Changing a nanobody's interface with an HNH nuclease domain-containing protein

The target is an HNH nuclease domain-containing protein: MKPIDRFNSKVKPKGSCLEWQASRFSSGYGQFFADGKNHRAHRWLYEHVNGKLSDGLVVRHTCDNPACVNIEHLEVGTQQDNINDKVLRGRQLRGENHGRALLTREDVERIRESNETHRELAKRFSVSEGCINNIKLRRTWK

The starting nanobody, numbered sequentially along its chain: QVQLVESGGGLVQAGGSLRLSCAASGSLEDIILMGWYRQAPGKQRELVAAILSNDIILYADSVKGRFTLSRDNAKNTVYLQMNSLKPEDTAVYYCNVVQRGNYWGQGTQVTVSS

Backbone model:
């Protein structure tokens, strides 16, 4: 049996994801045994499709499901990019009250320069008052 | 080098049917996945149905029982029979082939009027 056929036997749909159904690492990443070693399943698939990546690169999930092996939900990044995306998505999920607006660097600068109240700024930029406070205190967006 | 040509899209009343086809040509070797994705305005592209290298067919939950994926290996063509269409099925439908490389068709519009 070709490794790719064995790989595909361990996949089922879950929402928009293709989810790994066999053993997983403690991180939640799928484990796929091939060529005498265990691989991260999503990385093995990505490299099978796109070619081998250098050791400094990682394969990131855009769907935040570590068991997903849908090639459309995978992208190349560094470990720092992966950490930053998780933090950004965490803030977006927690701040979800009037929509999923993301601020730009320019927006943050305008917020910090403004004399408007936190309430007025939150309304204008479609974010929570807490988000404005964190920006002004430099707890976010250093 | 893989080329994908979609056809069969169009406008249809709710409850109606359409059949999409995708003819693949070029260097087709060791195909991992062949199937259909769709993208509605303002939404992320999502899987509709795919046939895997081990002949397992996957369907999105939203289309199970209404859509049927089939393949004609002699013609390197996949078909998506779409029955009981709903306005929510309105989207651009893209043929997708994954092998060594990830290939997409140009998309075909499906519009389901209420």
């Amino acid at each position: 049996m070709k490794p790719i056929d064995r790989f595909n036997s361990k996949v089922k749909p879950k929402g928009s994801c293709l989810e790994w159904q066999a053993s997983r690492f403690s991180s939640g990443y799928g484990q796929f045994f091939a060529d005498g070693k265990n691989h991260r399943a999503h990385r093995w698939l990505y490299e099978h499709v796109n070619g081998k990546l250098s050791d400094g690169l990682v394969v990131r999930h855009t769907c935040d499901n570590p068991a997903c092996v849908n090639i459309e939900h995978l992208e190349v990044g560094t470990q720092q990019d992966n950490i930053n995306d998780k933090v950004l998505r965490g803030r977006q999920l927690r701040g979800e009250n009037h929509g999923r607006a993301l601020l730009t660097r320019e927006d943050v600068e305008r917020i910090r320069e403004s004399n408007e109240t936190h309430r007025e700024l939150a309304k204008r930029f479609s974010v929570s008052e807490g988000c404005i406070n964190n920006i002004k205190l430099r707890r976010t967006w250093k | 080098q893989v080329q994908l040509v979609e056809s069969g899209g169009g406008l249809v009343q709710a409850g109606g049917s359409l059949r999409l086809s995708c003819a693949a040509s070029g260097s087709l070797e060791d195909i991992i996945l062949m199937g259909w994705y769709r993208q509605a305005p303002g939404k992320q592209r999502e899987l509709v149905a795919a046939i895997l290298s081990n002949d397992i067919i996957l369907y999105a939950d939203s289309v199970k029982g209404r859509f049927t994926l089939s393949r004609d290996n002699a013609k390197n063509t996949v078909y998506l029979q779409m029955n009981s269409l709903k306005p929510e099925d309105t989207a651009v439908y893209y043929c997708n082939v994954v092998q060594r490389g990830n290939y997409w068709g140009q998309g075909t519009q499906v519009t389901v009027s209420s």

All structures and effects described here come from computation, and none has been confirmed by experiment.

The first round puts valine in place of Ile32 in the binder's CDR1. The isoleucine touches the target's helical Ile4 and His48, and its backbone hydrogen-bonds to Asn8. The variant's predicted binding is stronger than that of the starting sequence, so it becomes the parent sequence. Valine keeps the hydrogen bond and Ile4 but trades His48 for Leu45. The smaller side chain may let the binder settle closer, since its Asp30 now hydrogen-bonds through the backbone to target His48 and its Val98 reaches target Ile71.

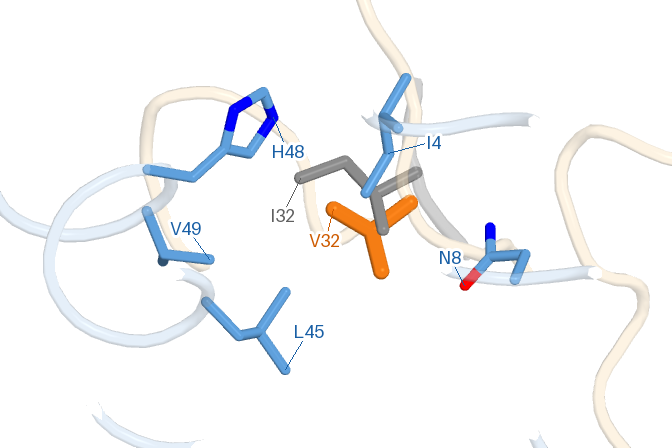
Valine (orange) in place of Ile32 (gray), with target Ile4, Asn8, Leu45, His48 and Val49 (blue). In every panel, a dashed line is a polar contact in that particular model; a bond that most other predictions lack is treated as absent in the text.

Next comes phenylalanine in place of Arg100, a CDR3 residue lying against the target's His48. Should this substitution be made, recognition of the target is expected to deteriorate. The ring meets Val49 and Asn50 instead, suggesting that a flexible, polar side chain suits this spot better.

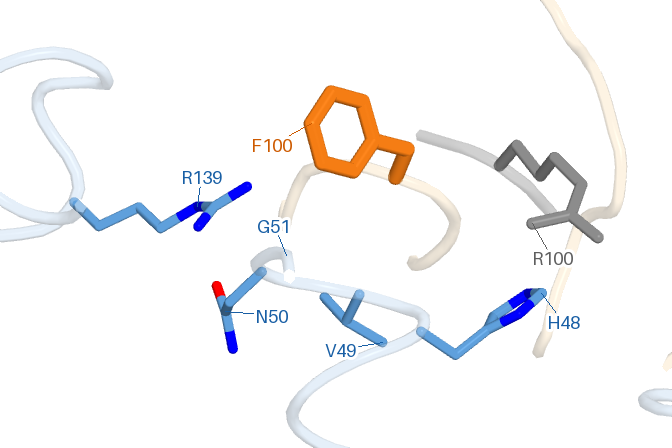
Phenylalanine in place of Arg100, with target His48, Val49, Asn50 and Gly51.

The binder is then changed by aspartate in place of Gly101, whose backbone hydrogen-bonds to that of the target's helical Val49. What follows for predicted binding is severe impairment. Aspartate only grazes Val49, and the binder's Asp30 and Val32 lose links to target His48 and Leu45, respectively. The close backbone approach probably leaves no room for a side chain.

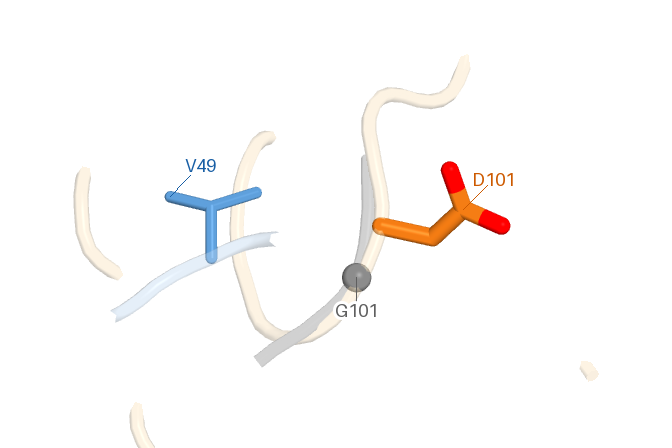
Aspartate in place of Gly101, with target Val49.

Lysine in place of Asp30 reverses a CDR1 charge that forms a salt bridge with the target's Lys2. This variant's modelled binding is weaker than that of the parent sequence. Lysine pairs with target Asp5 and touches Ile4, as does the binder's Ser53, but these gains apparently cannot replace the links to Lys2 and His48.

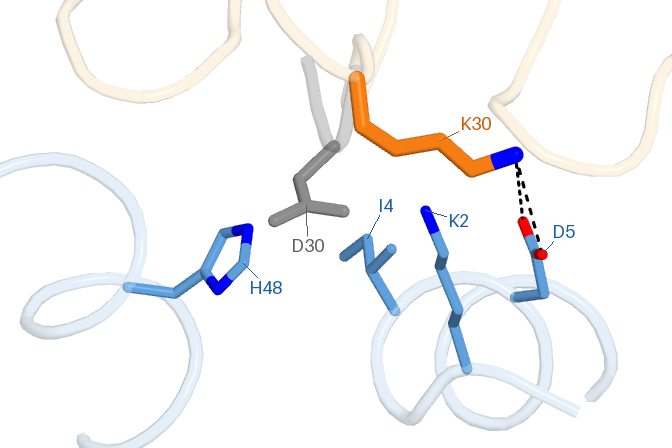
Lysine in place of Asp30, with target Lys2, Ile4, Asp5 and His48.

In CDR2, Ser53 hydrogen-bonds to the target's helical Asp5 and Asn8. With methionine in place of Ser53, recognition is predicted to deteriorate sharply. Methionine finds no stable contact, and the binder's Val32 loses its hydrogen bond to Asn8, although Leu52 gains target Val11 and Leu18. The long side chain is probably too bulky to sit against this helix.

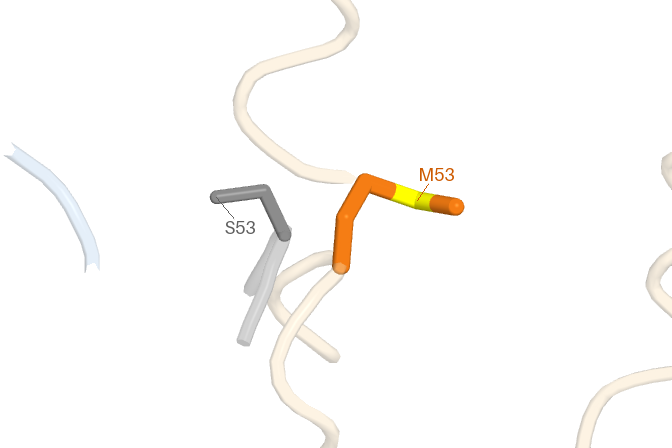
Methionine in place of Ser53, with the earlier binder laid onto the new pose and no target residue near enough to draw.

The binder next receives isoleucine in place of Val98, a CDR3 residue nestled against target Val49 and Ile71. The computed consequence is impaired binding. Isoleucine touches the same partners, so the contacts do not explain the loss, though the space may simply fit valine better.

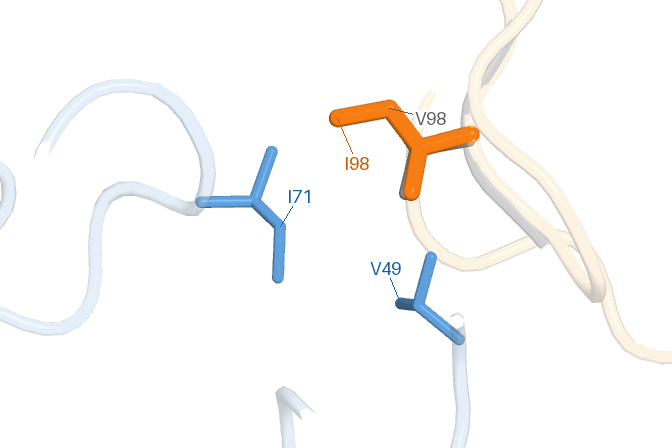
Isoleucine in place of Val98, with target Val49 and Ile71.

One round combines tyrosine in place of Val32, phenylalanine in place of Leu52 and glutamate in place of Gly101. The original residues meet the target at Ile4, Leu45 and Asn8, at Asn8, and at Val49, respectively. Predicted binding is far weaker than that of the parent sequence. The model cannot place this binder reliably. All three substitutions add bulk, but none can be blamed individually.

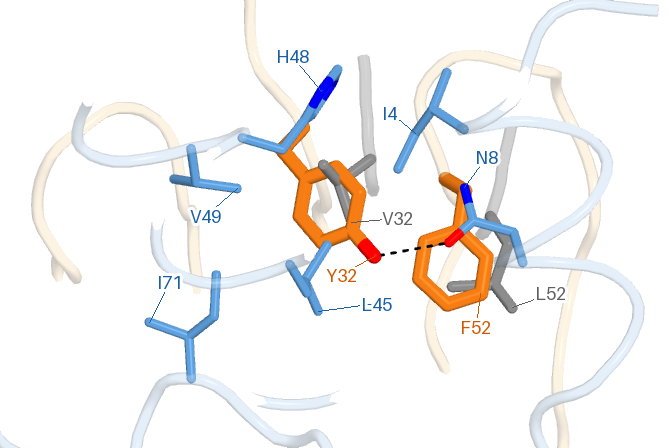
Tyrosine in place of Val32 and phenylalanine in place of Leu52, with target Ile4, Asn8, Leu45, His48, Val49 and Ile71.

Asparagine in place of Gly101 tests an uncharged side chain at the backbone link to target Val49. With this substitution, recognition is expected to deteriorate greatly. The binder shifts, and asparagine ends up against target Arg110 and Ser114, hydrogen-bonding to the former's backbone. Charge alone is therefore unlikely to explain the aspartate result.

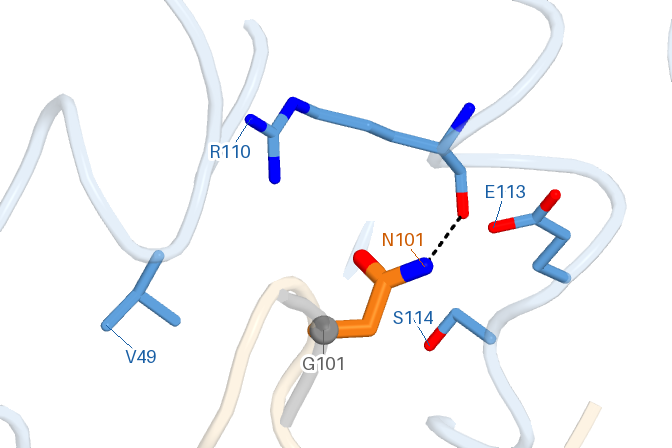
Asparagine in place of Gly101, with the earlier binder laid onto the new pose and target Val49, Arg110, Glu113 and Ser114 drawn.

The binder is now changed by threonine in place of Asn54, a CDR2 residue resting on the target's Asn8. What follows is a predicted enhancement of binding, and the substitution joins the parent sequence. Threonine touches both Asn8 and Ser9, so its compact, branched side chain may fit the helix surface more closely.

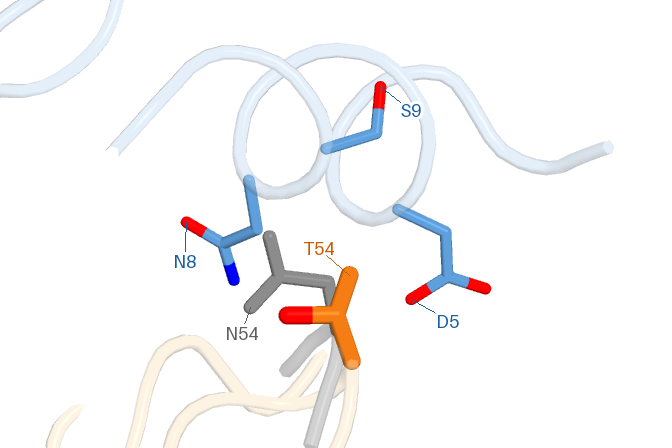
Threonine in place of Asn54, with the earlier binder laid onto the new pose and target Asp5, Asn8 and Ser9 drawn.

The next variant carries valine in place of Ile31, threonine in place of Ile56 and methionine in place of Leu58. In CDR1, Ile31 just brushes target Ile4. In CDR2, Ile56 touches Pro13, and Leu58 touches Pro13 and Leu18, both in target strands. Modelled binding is stronger than that of the parent sequence, and all three substitutions are carried forward. Each new residue keeps the same partners, so the contacts neither explain the gain nor single out its source.

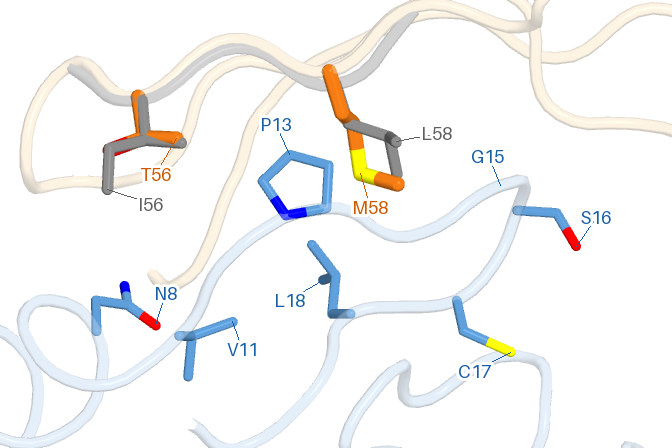
Methionine in place of Leu58 and threonine in place of Ile56, with target residues including Val11, Pro13 and Leu18.

Val31 has only that faint contact with the target's Ile4. Should proline be put in place of Val31, recognition is predicted to deteriorate. Proline makes no lasting contact, and the neighboring Asp30 leaves target His48 while adding contact with Lys2. Proline's rigid backbone may distort CDR1, showing how a peripheral residue can still matter.

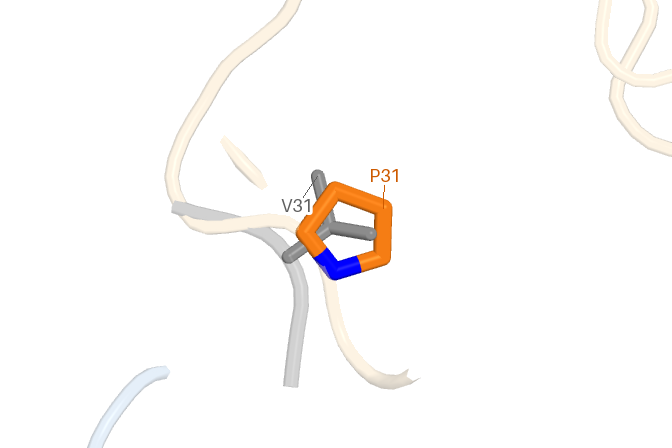
Proline in place of Val31, with the earlier binder laid onto the new pose and no target residue near enough to draw.

The binder then takes valine in place of Gly101, setting a hydrophobic side chain at the link to target Val49. The computed result is severe impairment of binding. No dependable pose emerges. Acidic, neutral polar and hydrophobic replacements all fare badly here, which points to a need for glycine's small size or backbone freedom.

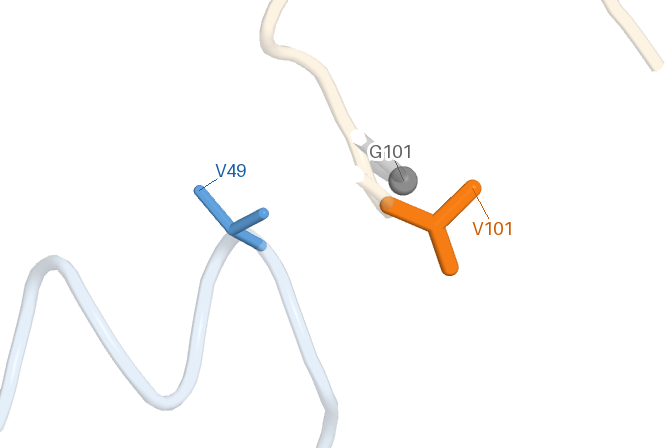
Valine in place of Gly101, with the variant laid onto the earlier design's pose and target Val49 drawn.

Histidine in place of Thr56 brings a ring to the CDR2 contact with target Pro13. This variant's predicted binding is weaker than that of the parent sequence. Histidine reaches Lys12 as well as Pro13, but contacts rearrange elsewhere: among other changes, the binder's Asp30 loses target His48 and its Val32 loses Ile4. The larger residue may nudge the binder out of its preferred seating.

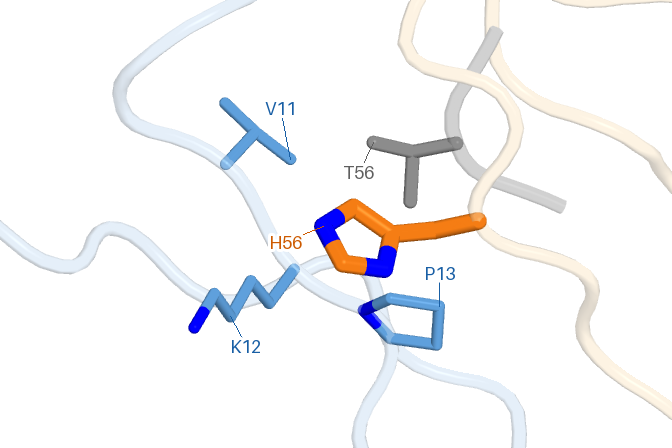
Histidine in place of Thr56, with target Val11, Lys12 and Pro13.

Met58 spans the target's Pro13 and Leu18. With isoleucine in place of Met58, recognition is expected to deteriorate. Isoleucine retains only Pro13, while the binder's Leu52 loses Leu18, Thr56 loses Pro13 and Asp30 loosens against His48. Leucine and methionine both reach Leu18, so isoleucine's branch near the backbone is probably the wrong shape for this patch.

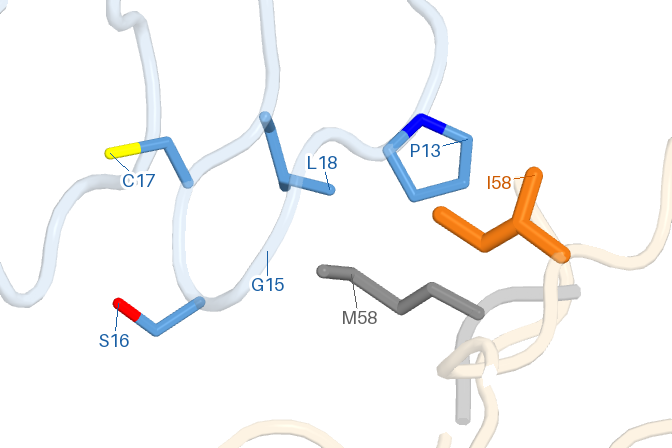
Isoleucine in place of Met58, with target Pro13, Gly15, Ser16, Cys17 and Leu18.

Asparagine in place of Thr54 restores the starting residue where threonine now rests against target Asp5 and Asn8. What follows for modelled binding is impairment. Asparagine gains a hydrogen bond to the Asn8 backbone but no longer touches Asp5. Threonine is thus preferred in both backgrounds, which suggests that fit matters more here than an extra hydrogen bond.

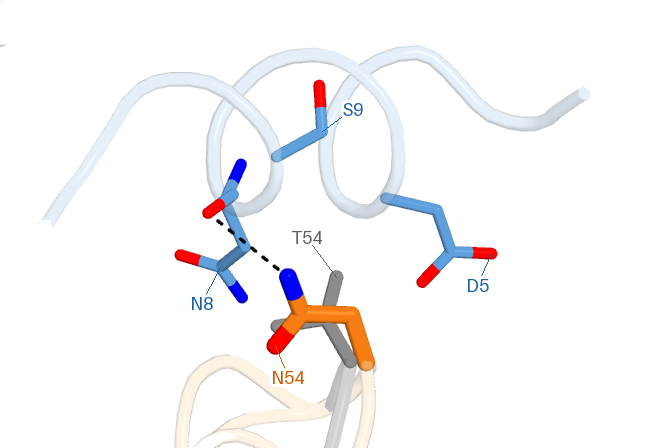
Asparagine in place of Thr54, with target Asp5, Asn8 and Ser9.

Another round puts lysine in place of Arg100, which still lies against the target's His48. Predicted binding is on par with that of the parent sequence, and arginine stays. Unlike phenylalanine, lysine preserves the His48 contact, so either long, positively charged side chain seems to serve.

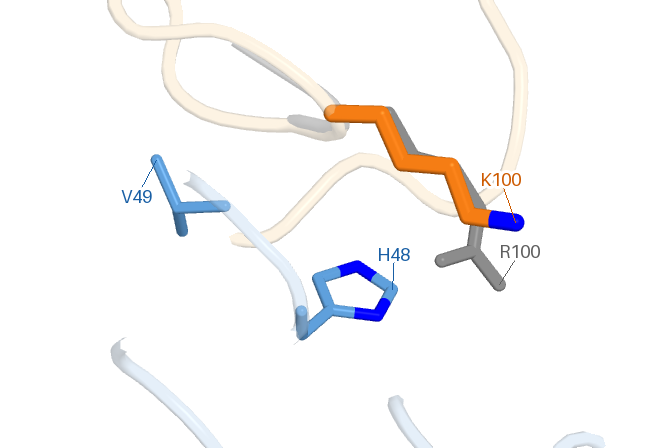
Lysine in place of Arg100, with target His48 and Val49.

Alanine in place of Ser53 removes the hydroxyl that hydrogen-bonds to target Asp5 and Asn8. Should this substitution be made, recognition is expected to continue essentially unaltered, so serine is retained. Alanine still touches Asn8. The binder's Val32 loses its hydrogen bond to Asn8, and Asp30 moves from His48 toward Lys2, Ile4 and the like-charged Asp5. Set beside the methionine result, this suggests that small size matters more at position 53 than hydrogen bonding.

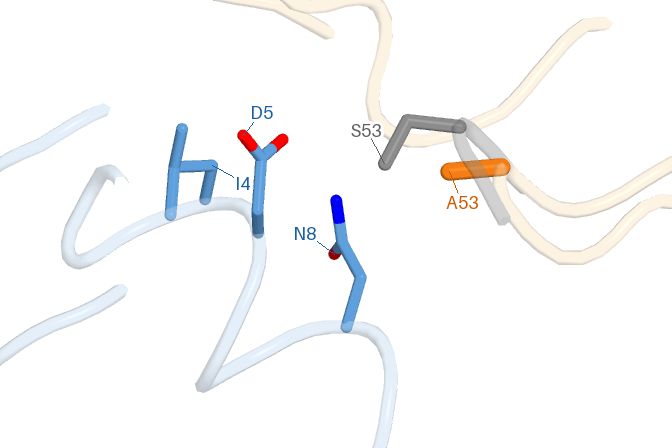
Alanine in place of Ser53, with target Ile4, Asp5 and Asn8.

The best design overall carries Val31, Val32, Thr54, Thr56 and Met58. It has a confidently modelled interface and is predicted to bind far better than the starting nanobody.

Its sequence is: QVQLVESGGGLVQAGGSLRLSCAASGSLEDVVLMGWYRQAPGKQRELVAAILSTDTIMYADSVKGRFTLSRDNAKNTVYLQMNSLKPEDTAVYYCNVVQRGNYWGQGTQVTVSS

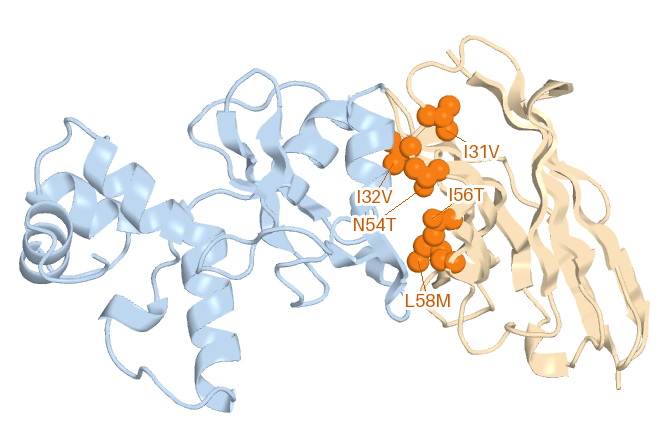
The final complex, with the target pale blue, the binder pale orange and the side chains that differ from the start as orange spheres.

The predictions favor a binder that meets this target's helices with compact residues. Glycine at binder position 101 is the clearest preference, allowing a backbone hydrogen bond to target Val49. Valine suits position 32, against Ile4 and Leu45, and position 98, against Val49 and Ile71. Facing the target's Asp5 and Asn8, position 53 does well with serine or alanine and position 54 with threonine.

The predictions also favor aspartate at binder position 30 to pair with target Lys2, and arginine or lysine at 100 beside His48. On the target's strands, they favor a residue at 58 that spans Pro13 and Leu18, as methionine does, with a modest one such as threonine at 56. The binder's Leu52 touches Asn8, Val11 and Leu18, while Tyr37, Asn102 and Trp104 surround the target's loop residue Glu72, though none of these is tested on its own. The changes to avoid, by these predictions, are any side chain at 101, bulk at 53, lysine at 30, proline at 31, the rings tried at 56 and 100, and isoleucine at 58 or 98.